Q: An aspartate sits in a helix near the end of the target, UniProt Q9YBD5, and the binder is a nanobody. The target sequence is: MEGEGLLVRKIRSGVVIDHIPPGRAFTMLKALGLLPPRGYRWRIAVVINAESSKLGRKDILKIEGYKPRQRDLEVLGIIAPGATFNVIEDYKVVEKVKLKLPEESQGVLRCPNPTCITRKEREKAVSKMVLVSQDPPAYRCVYCGTTVMGDEIHDLISP

The starting nanobody is: EVQLVESGGGVVQPGGSLRLSCAASGFMFSGYVMSWVRQAPGKGPEWVSSIWTNSGRTTYADSVKGRFTISRDNSKNTLYLQMNSLRPEDTALYYCAKDFYSWEKHDWSSQGTLVTVSS

A model of the two together, with the target as the first chain:
Amino acid sequence: MEGEGLLVRKIRSGVVIDHIPPGRAFTMLKALGLLPPRGYRWRIAVVINAESSKLGRKDILKIEGYKPRQRDLEVLGIIAPGATFNVIEDYKVVEKVKLKLPEESQGVLRCPNPTCITRKEREKAVSKMVLVSQDPPAYRCVYCGTTVMGDEIHDLISP
Amino acid sequence: EVQLVESGGGVVQPGGSLRLSCAASGFMFSGYVMSWVRQAPGKGPEWVSSIWTNSGRTTYADSVKGRFTISRDNSKNTLYLQMNSLRPEDTALYYCAKDFYSWEKHDWSSQGTLVTVSS
Repeated sequence: MEGEGLLVRKIRSGVVIDHIPPGRAFTMLKALGLLPPRGYRWRIAVVINAESSKLGRKDILKIEGYKPRQRDLEVLGIIAPGATFNVIEDYKVVEKVKLKLPEESQGVLRCPNPTCITRKEREKAVSKMVLVSQDPPAYRCVYCGTTVMGDEIHDLISP
Repeated sequence: EVQLVESGGGVVQPGGSLRLSCAASGFMFSGYVMSWVRQAPGKGPEWVSSIWTNSGRTTYADSVKGRFTISRDNSKNTLYLQMNSLRPEDTALYYCAKDFYSWEKHDWSSQGTLVTVSS
């Protein structure tokens, strides 16, 4: 997989996310909590606007030494459904996952409605957003019915 | 370290205008939704406005719609709030916030900027 060119050297261990739609690699870093200053603890390579036989153009993200958390696949699937998430050990892909939009999101996608009961801490309601369209991607809040679509969904990911 | 420094407040007569600024540092400003929140004396905090990253969409509390305009300049890491047709009930300490406003997560450690609307 990483042998298609010398844009970025192979990593011994960590994560490679390939086939990212152009323009979304930095959104992924933000959502994973890897932007500066915290991100400076990781060796990170970002390839922007590379050629892709699958997509025409793509971004690629390599994070050396990163051990993915369970929610990371959900978060990344919201940002880049269809991208390829590769776990690397000893310079080899040991796990490969195709990212998908989750059918529902609990506690990960926030409702943007400021009057929603999930925005009031005293109510202790956890956000629940359900997928109502794949293309364009769209989610609806189960409590207040607010719907959000497209790239605006990315702003709703909980830090 | 995330830092947000508000300025531009002052005393103004009803119907007047002010422009607030928020200088941001310590994070990738262009990558975050930014919000204005205000707190009137003796009241809880009130969300005022937000500006989104991907669409540039702006949203406003009903109490300020048509009078206030949120904007940002990502090259200067600065958030703005243009306040027109000010009313006495707009008197408050104004804070900027990184991300969408959250009742629990608002960081009150910044000083804010005081807006007083009085005749």

What surrounds that aspartate?

A: The target's Asp155 has Glu152 and Leu156 as helical neighbours. The site also includes helical Phe26, Thr27 and Lys30, and a loop carrying Arg110 and Pro112. Numbering is sequential along each chain, not by antibody convention. All structures and outcomes here are computed, not measured.

Q: True or false: Gly31→Glu with Trp52→Arg makes the nanobody a weaker binder.

A: True, it is predicted to be weaker. Neither design has a reliable pose, so contacts cannot explain why. The start remains the parent sequence, the best design so far, on which the next trial builds.

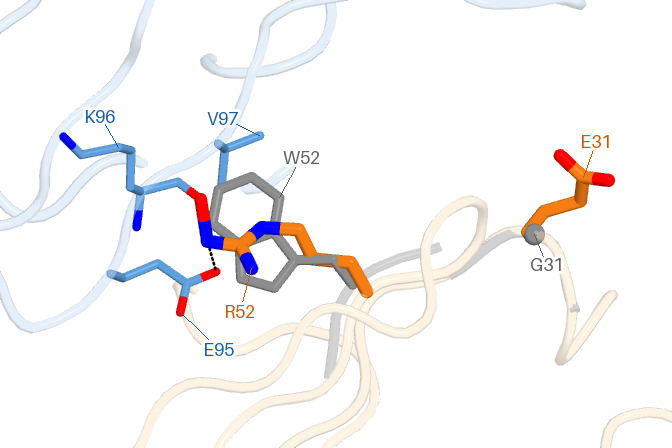
Gly31→Glu and Trp52→Arg near target Glu95, Lys96 and Val97, with the old binder overlaid on the new pose, old side chains gray, new ones orange and target residues blue. In every panel, a dashed line is a polar contact in that particular model; some don't hold up in repeat predictions, and the text doesn't count them.

Q: Tell me plainly whether Trp103→Arg helps or harms binding.

A: Neither, really, in the predictions. The nanobody's placement stays uncertain with either the aromatic ring or the positive charge, and the mutation is not kept.

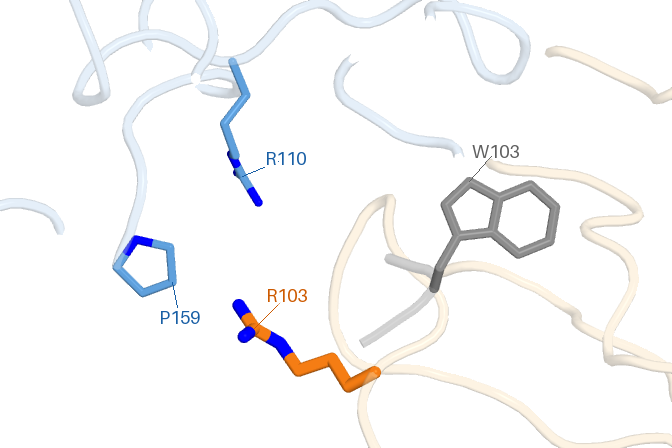
Trp103→Arg with target Arg110 and Pro159, the old binder overlaid on the new pose.

Q: True or false: with Thr53→Ser and Thr59→Met, it no longer binds as well as the parent sequence.

A: False; it is predicted to bind better. A defined pose appears, in which Ser53 hydrogen-bonds to target Asp155 through both backbone and side-chain contacts, while Met59 only grazes target Pro112 and Pro114. Shedding threonine's methyl may let the hydroxyl approach the aspartate, but the trial does not separate the mutations. Both carry forward.

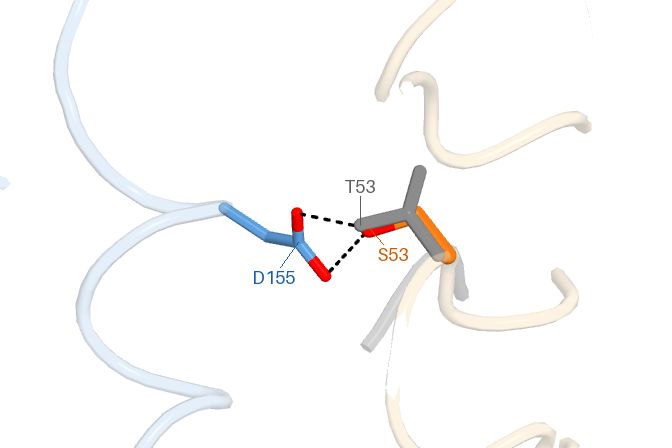
Thr53→Ser beside target Asp155.

Q: Should Met28→Trp with Trp52→Tyr be avoided?

A: No, the pair boosts predicted binding. Where Met28 only brushes target Leu35, Trp28 rests against Phe26, Thr27, Lys30 and Leu35, plausibly burying more nonpolar surface. Tyr52 keeps tryptophan's contacts with target Glu152 and Asp155 but gives up Pro112 and Leu156. Binder Glu104 also stops crowding the like charge of target Glu121. Either mutation could be responsible, and both join the parent sequence.

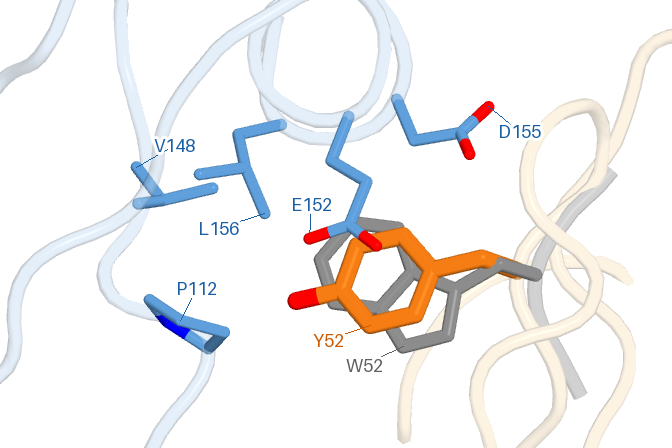
Trp52→Tyr among target Pro112, Val148, Glu152, Asp155 and Leu156.

Q: Ser53→Arg would impair recognition of the target. True?

A: True, predicted recognition is severely impaired. The defined pose disappears, along with serine's hydrogen bonds to target Asp155. Arginine might seem a natural partner for aspartate, but it is probably too long for this spot.

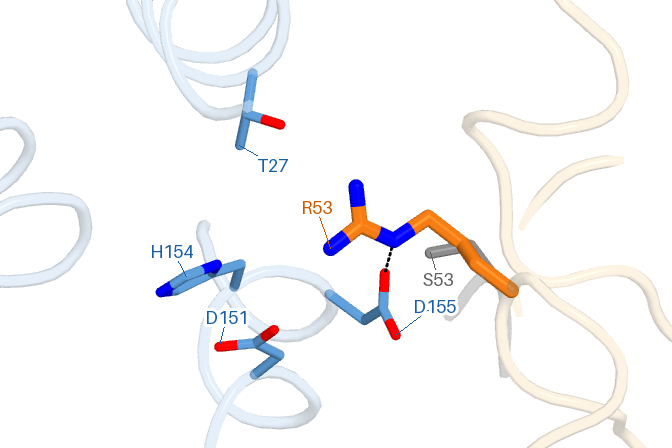
Ser53→Arg with target Thr27, Asp151, His154 and Asp155.

Q: True or false: Tyr52→Trp with Ser53→Pro makes a weaker binder.

A: True, far weaker in the predictions. Tyr52's packing and Ser53's bonds around target Asp155 give way to an uncertain placement. Proline is the likelier culprit, since it lacks both a hydroxyl and a backbone NH, and Trp52 allows a defined pose alongside Ser53.

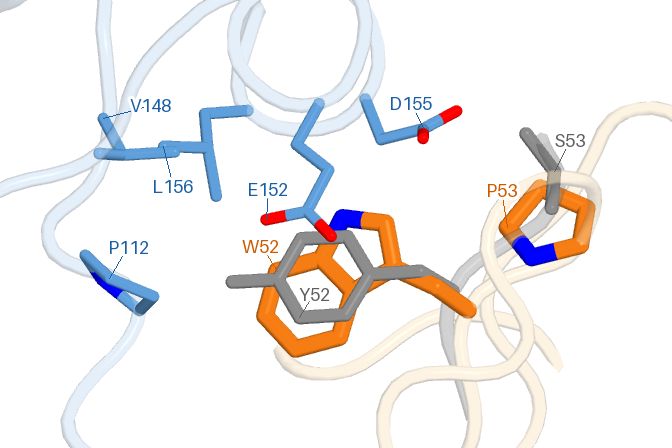
Tyr52→Trp and Ser53→Pro near target Pro112, Glu152, Asp155 and Leu156.

Q: Plainly, does Ser53→Gly with Trp103→Glu help or harm?

A: It harms predicted binding badly, leaving no dependable pose. Glycine has no hydroxyl to offer target Asp155. Trp103 lies against target Arg119, Lys120 and Glu121, where a glutamate might lose packing and be repelled by Glu121. Their shares of the loss are unknown.

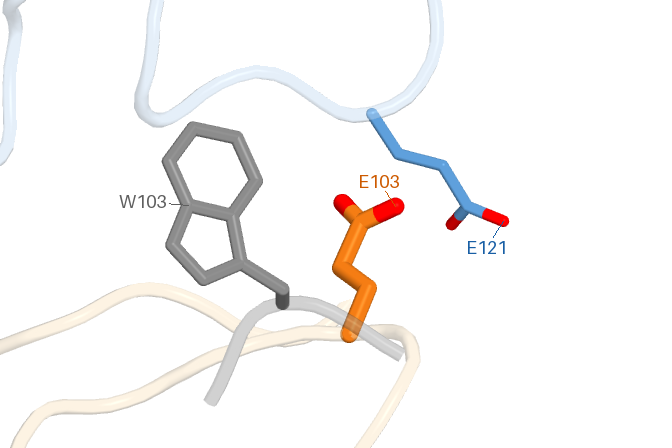
Trp103→Glu near target Glu121, the old binder overlaid on the new pose.

Q: True or false: with Val33→Met and Ser53→Tyr, binding falls short of the parent sequence.

A: True, it is expected to bind far less well. Val33 and Ser53 both touch target Asp155, and their replacements yield no clear pose. Two larger side chains may overcrowd that aspartate.

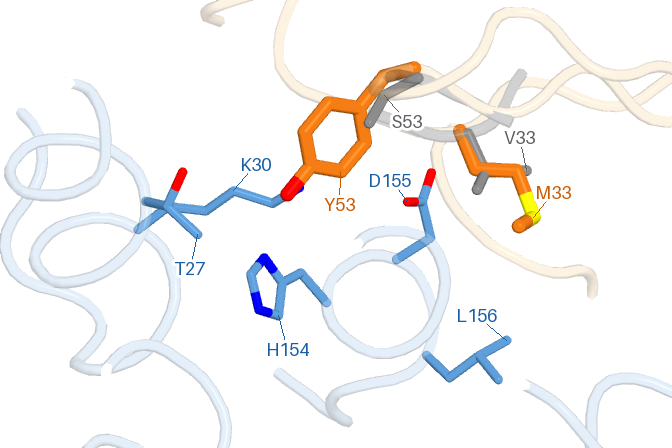
Val33→Met and Ser53→Tyr with target Thr27, Lys30, His154, Asp155 and Leu156.

Q: Should Gly31→Glu with Val33→Ala be avoided?

A: No, predicted binding improves greatly. Glu31 keeps glycine's backbone hydrogen bond to target Lys30 and adds packing and a hydrogen bond with Thr27. The smaller Ala33 still touches target Asp155.

The pose shifts, bringing backbone-mediated hydrogen bonds from binder Arg57, Phe100 and Tyr101 to target Thr147, Arg119 and Arg110, respectively, while Trp28 and Arg57 lose some packing. Alanine may give the nanobody room to settle while glutamate anchors it, though neither is tested alone. Glu31's earlier setback comes with Arg52 and a different parent sequence, so context probably matters. Both mutations carry forward.

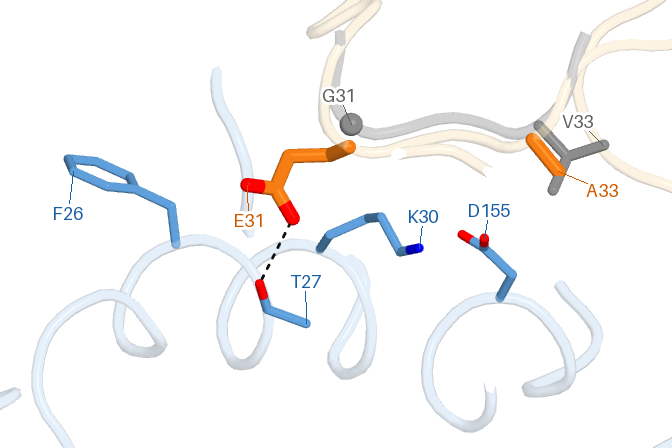
Gly31→Glu and Val33→Ala with target Phe26, Thr27, Lys30 and Asp155.

Q: Trp28→Gly with Glu31→Gly would impair recognition. True?

A: True, modelled recognition suffers greatly. Trp28 covers target Phe26, Leu35 and Pro36, whereas Gly28 makes no lasting contact. Gly31 keeps the backbone bond to target Lys30 but loses Thr27. New contacts elsewhere, including binder Asn54 with target Asp151, apparently cannot replace the two side chains.

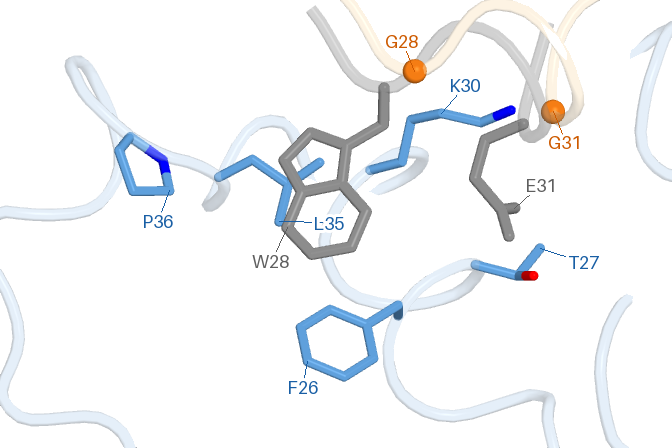
Trp28→Gly and Glu31→Gly with target Phe26, Thr27, Lys30, Leu35 and Pro36.

Q: True or false: Ser55→Tyr with Phe100→Lys weakens binding.

A: True, predicted binding is much weaker, with no trustworthy pose. In the parent sequence, Ser55 hydrogen-bonds to target Glu152, and Phe100 nestles against target Pro112, Asp155 and Leu156. Tyrosine may be too bulky, or lysine may bring a charge into a largely nonpolar contact.

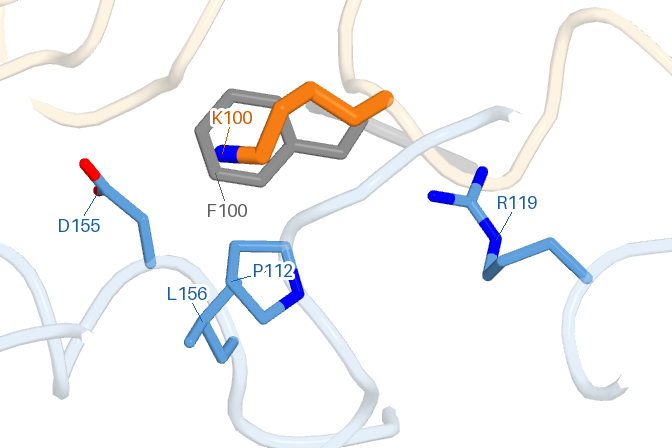
Phe100→Lys among target Pro112, Arg119, Asp155 and Leu156.

Q: Tell me plainly whether Glu31→Gly with Ala33→Tyr helps or harms.

A: It harms computed binding by a wide margin. Position 31 loses its hold on target Thr27. Tyr33 still touches target Asp155, but the pose moves, perhaps to fit the ring. Binder Met59 and Phe100 leave target Pro112, and Arg57 loses its bond to target Thr147, although some new contacts form elsewhere.

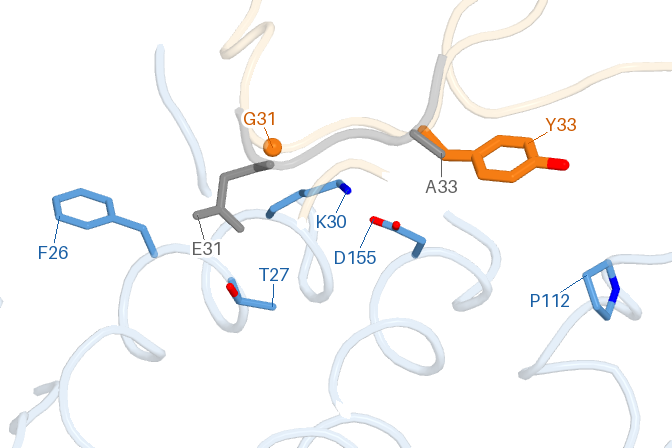
Glu31→Gly and Ala33→Tyr with target Thr27, Lys30, Pro112 and Asp155.

Q: True or false: with Glu31→Ser and Tyr101→Phe, it no longer binds as well as the parent sequence.

A: True, it is predicted to bind less well. Ser31 contacts target Lys30 but not Thr27. Phe101 keeps the ring's packing against target Arg110, Arg119 and Leu156 but lacks tyrosine's hydrogen bond to the Arg110 backbone. Either missing bond could matter, and a new salt bridge from binder Glu1 to target Arg38 does not appear to compensate.

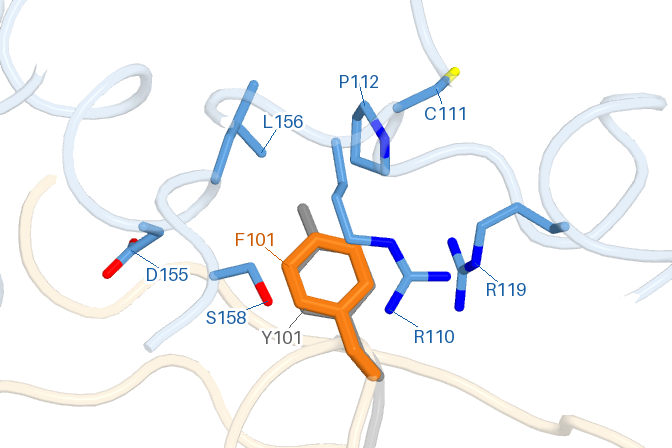
Tyr101→Phe with target Arg110, Pro112, Arg119 and Leu156.

Q: Should Tyr52→Asn with Met59→Lys be avoided?

A: Yes, predicted binding drops steeply, and the placement becomes uncertain. Tyr52 lies against target Glu152 and Asp155, and Met59 against target Pro112. A short amide and a charged lysine probably replace those packing surfaces poorly.

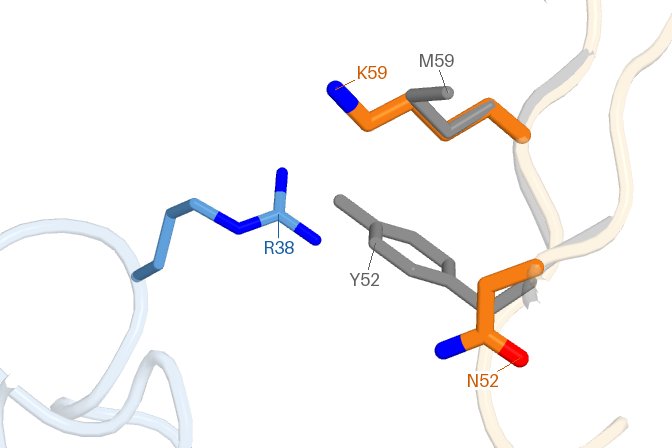
Tyr52→Asn and Met59→Lys with target Arg38, the old binder overlaid on the new pose.

Q: Which design ranks best overall?

A: The one carrying Met28→Trp, Gly31→Glu, Val33→Ala, Trp52→Tyr, Thr53→Ser and Thr59→Met. It has a confidently modelled interface and is predicted to bind far better than the start. Its sequence is: EVQLVESGGGVVQPGGSLRLSCAASGFWFSEYAMSWVRQAPGKGPEWVSSIYSNSGRTMYADSVKGRFTISRDNSKNTLYLQMNSLRPEDTALYYCAKDFYSWEKHDWSSQGTLVTVSS

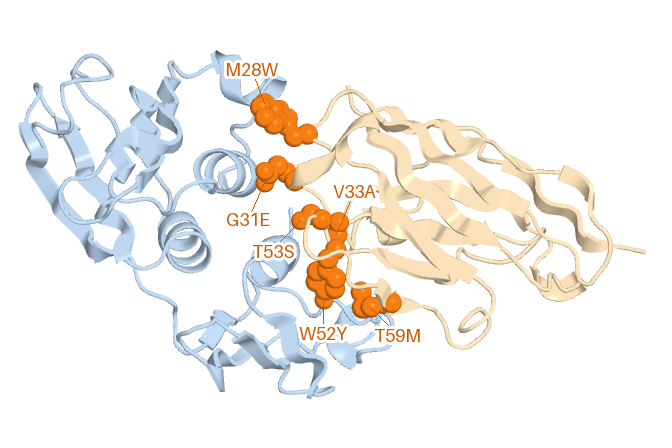
The final complex, with the target pale blue, the binder pale orange and side chains differing from the start as orange spheres.

Q: What does this target want from a binder?

A: The predictions favor small side chains facing target Asp155: a hydrogen-bonding serine at binder position 53 and alanine at 33. Around them, they favor aromatic packing, with Trp28 on target Phe26, Leu35 and Pro36, Tyr52 on target Glu152 and Asp155, and Phe100 on target Pro112 and Leu156. Binder Glu31, Ser55 and Tyr101 add hydrogen bonds to target Thr27, Glu152 and Arg110, respectively.

They disfavor replacing Ser53, adding bulk at 33 or 55, trimming 28 or 31, and putting lysine at 59 or 100. Apart from arginine at 53, these warnings rest on paired mutations, so they are less certain for any one position.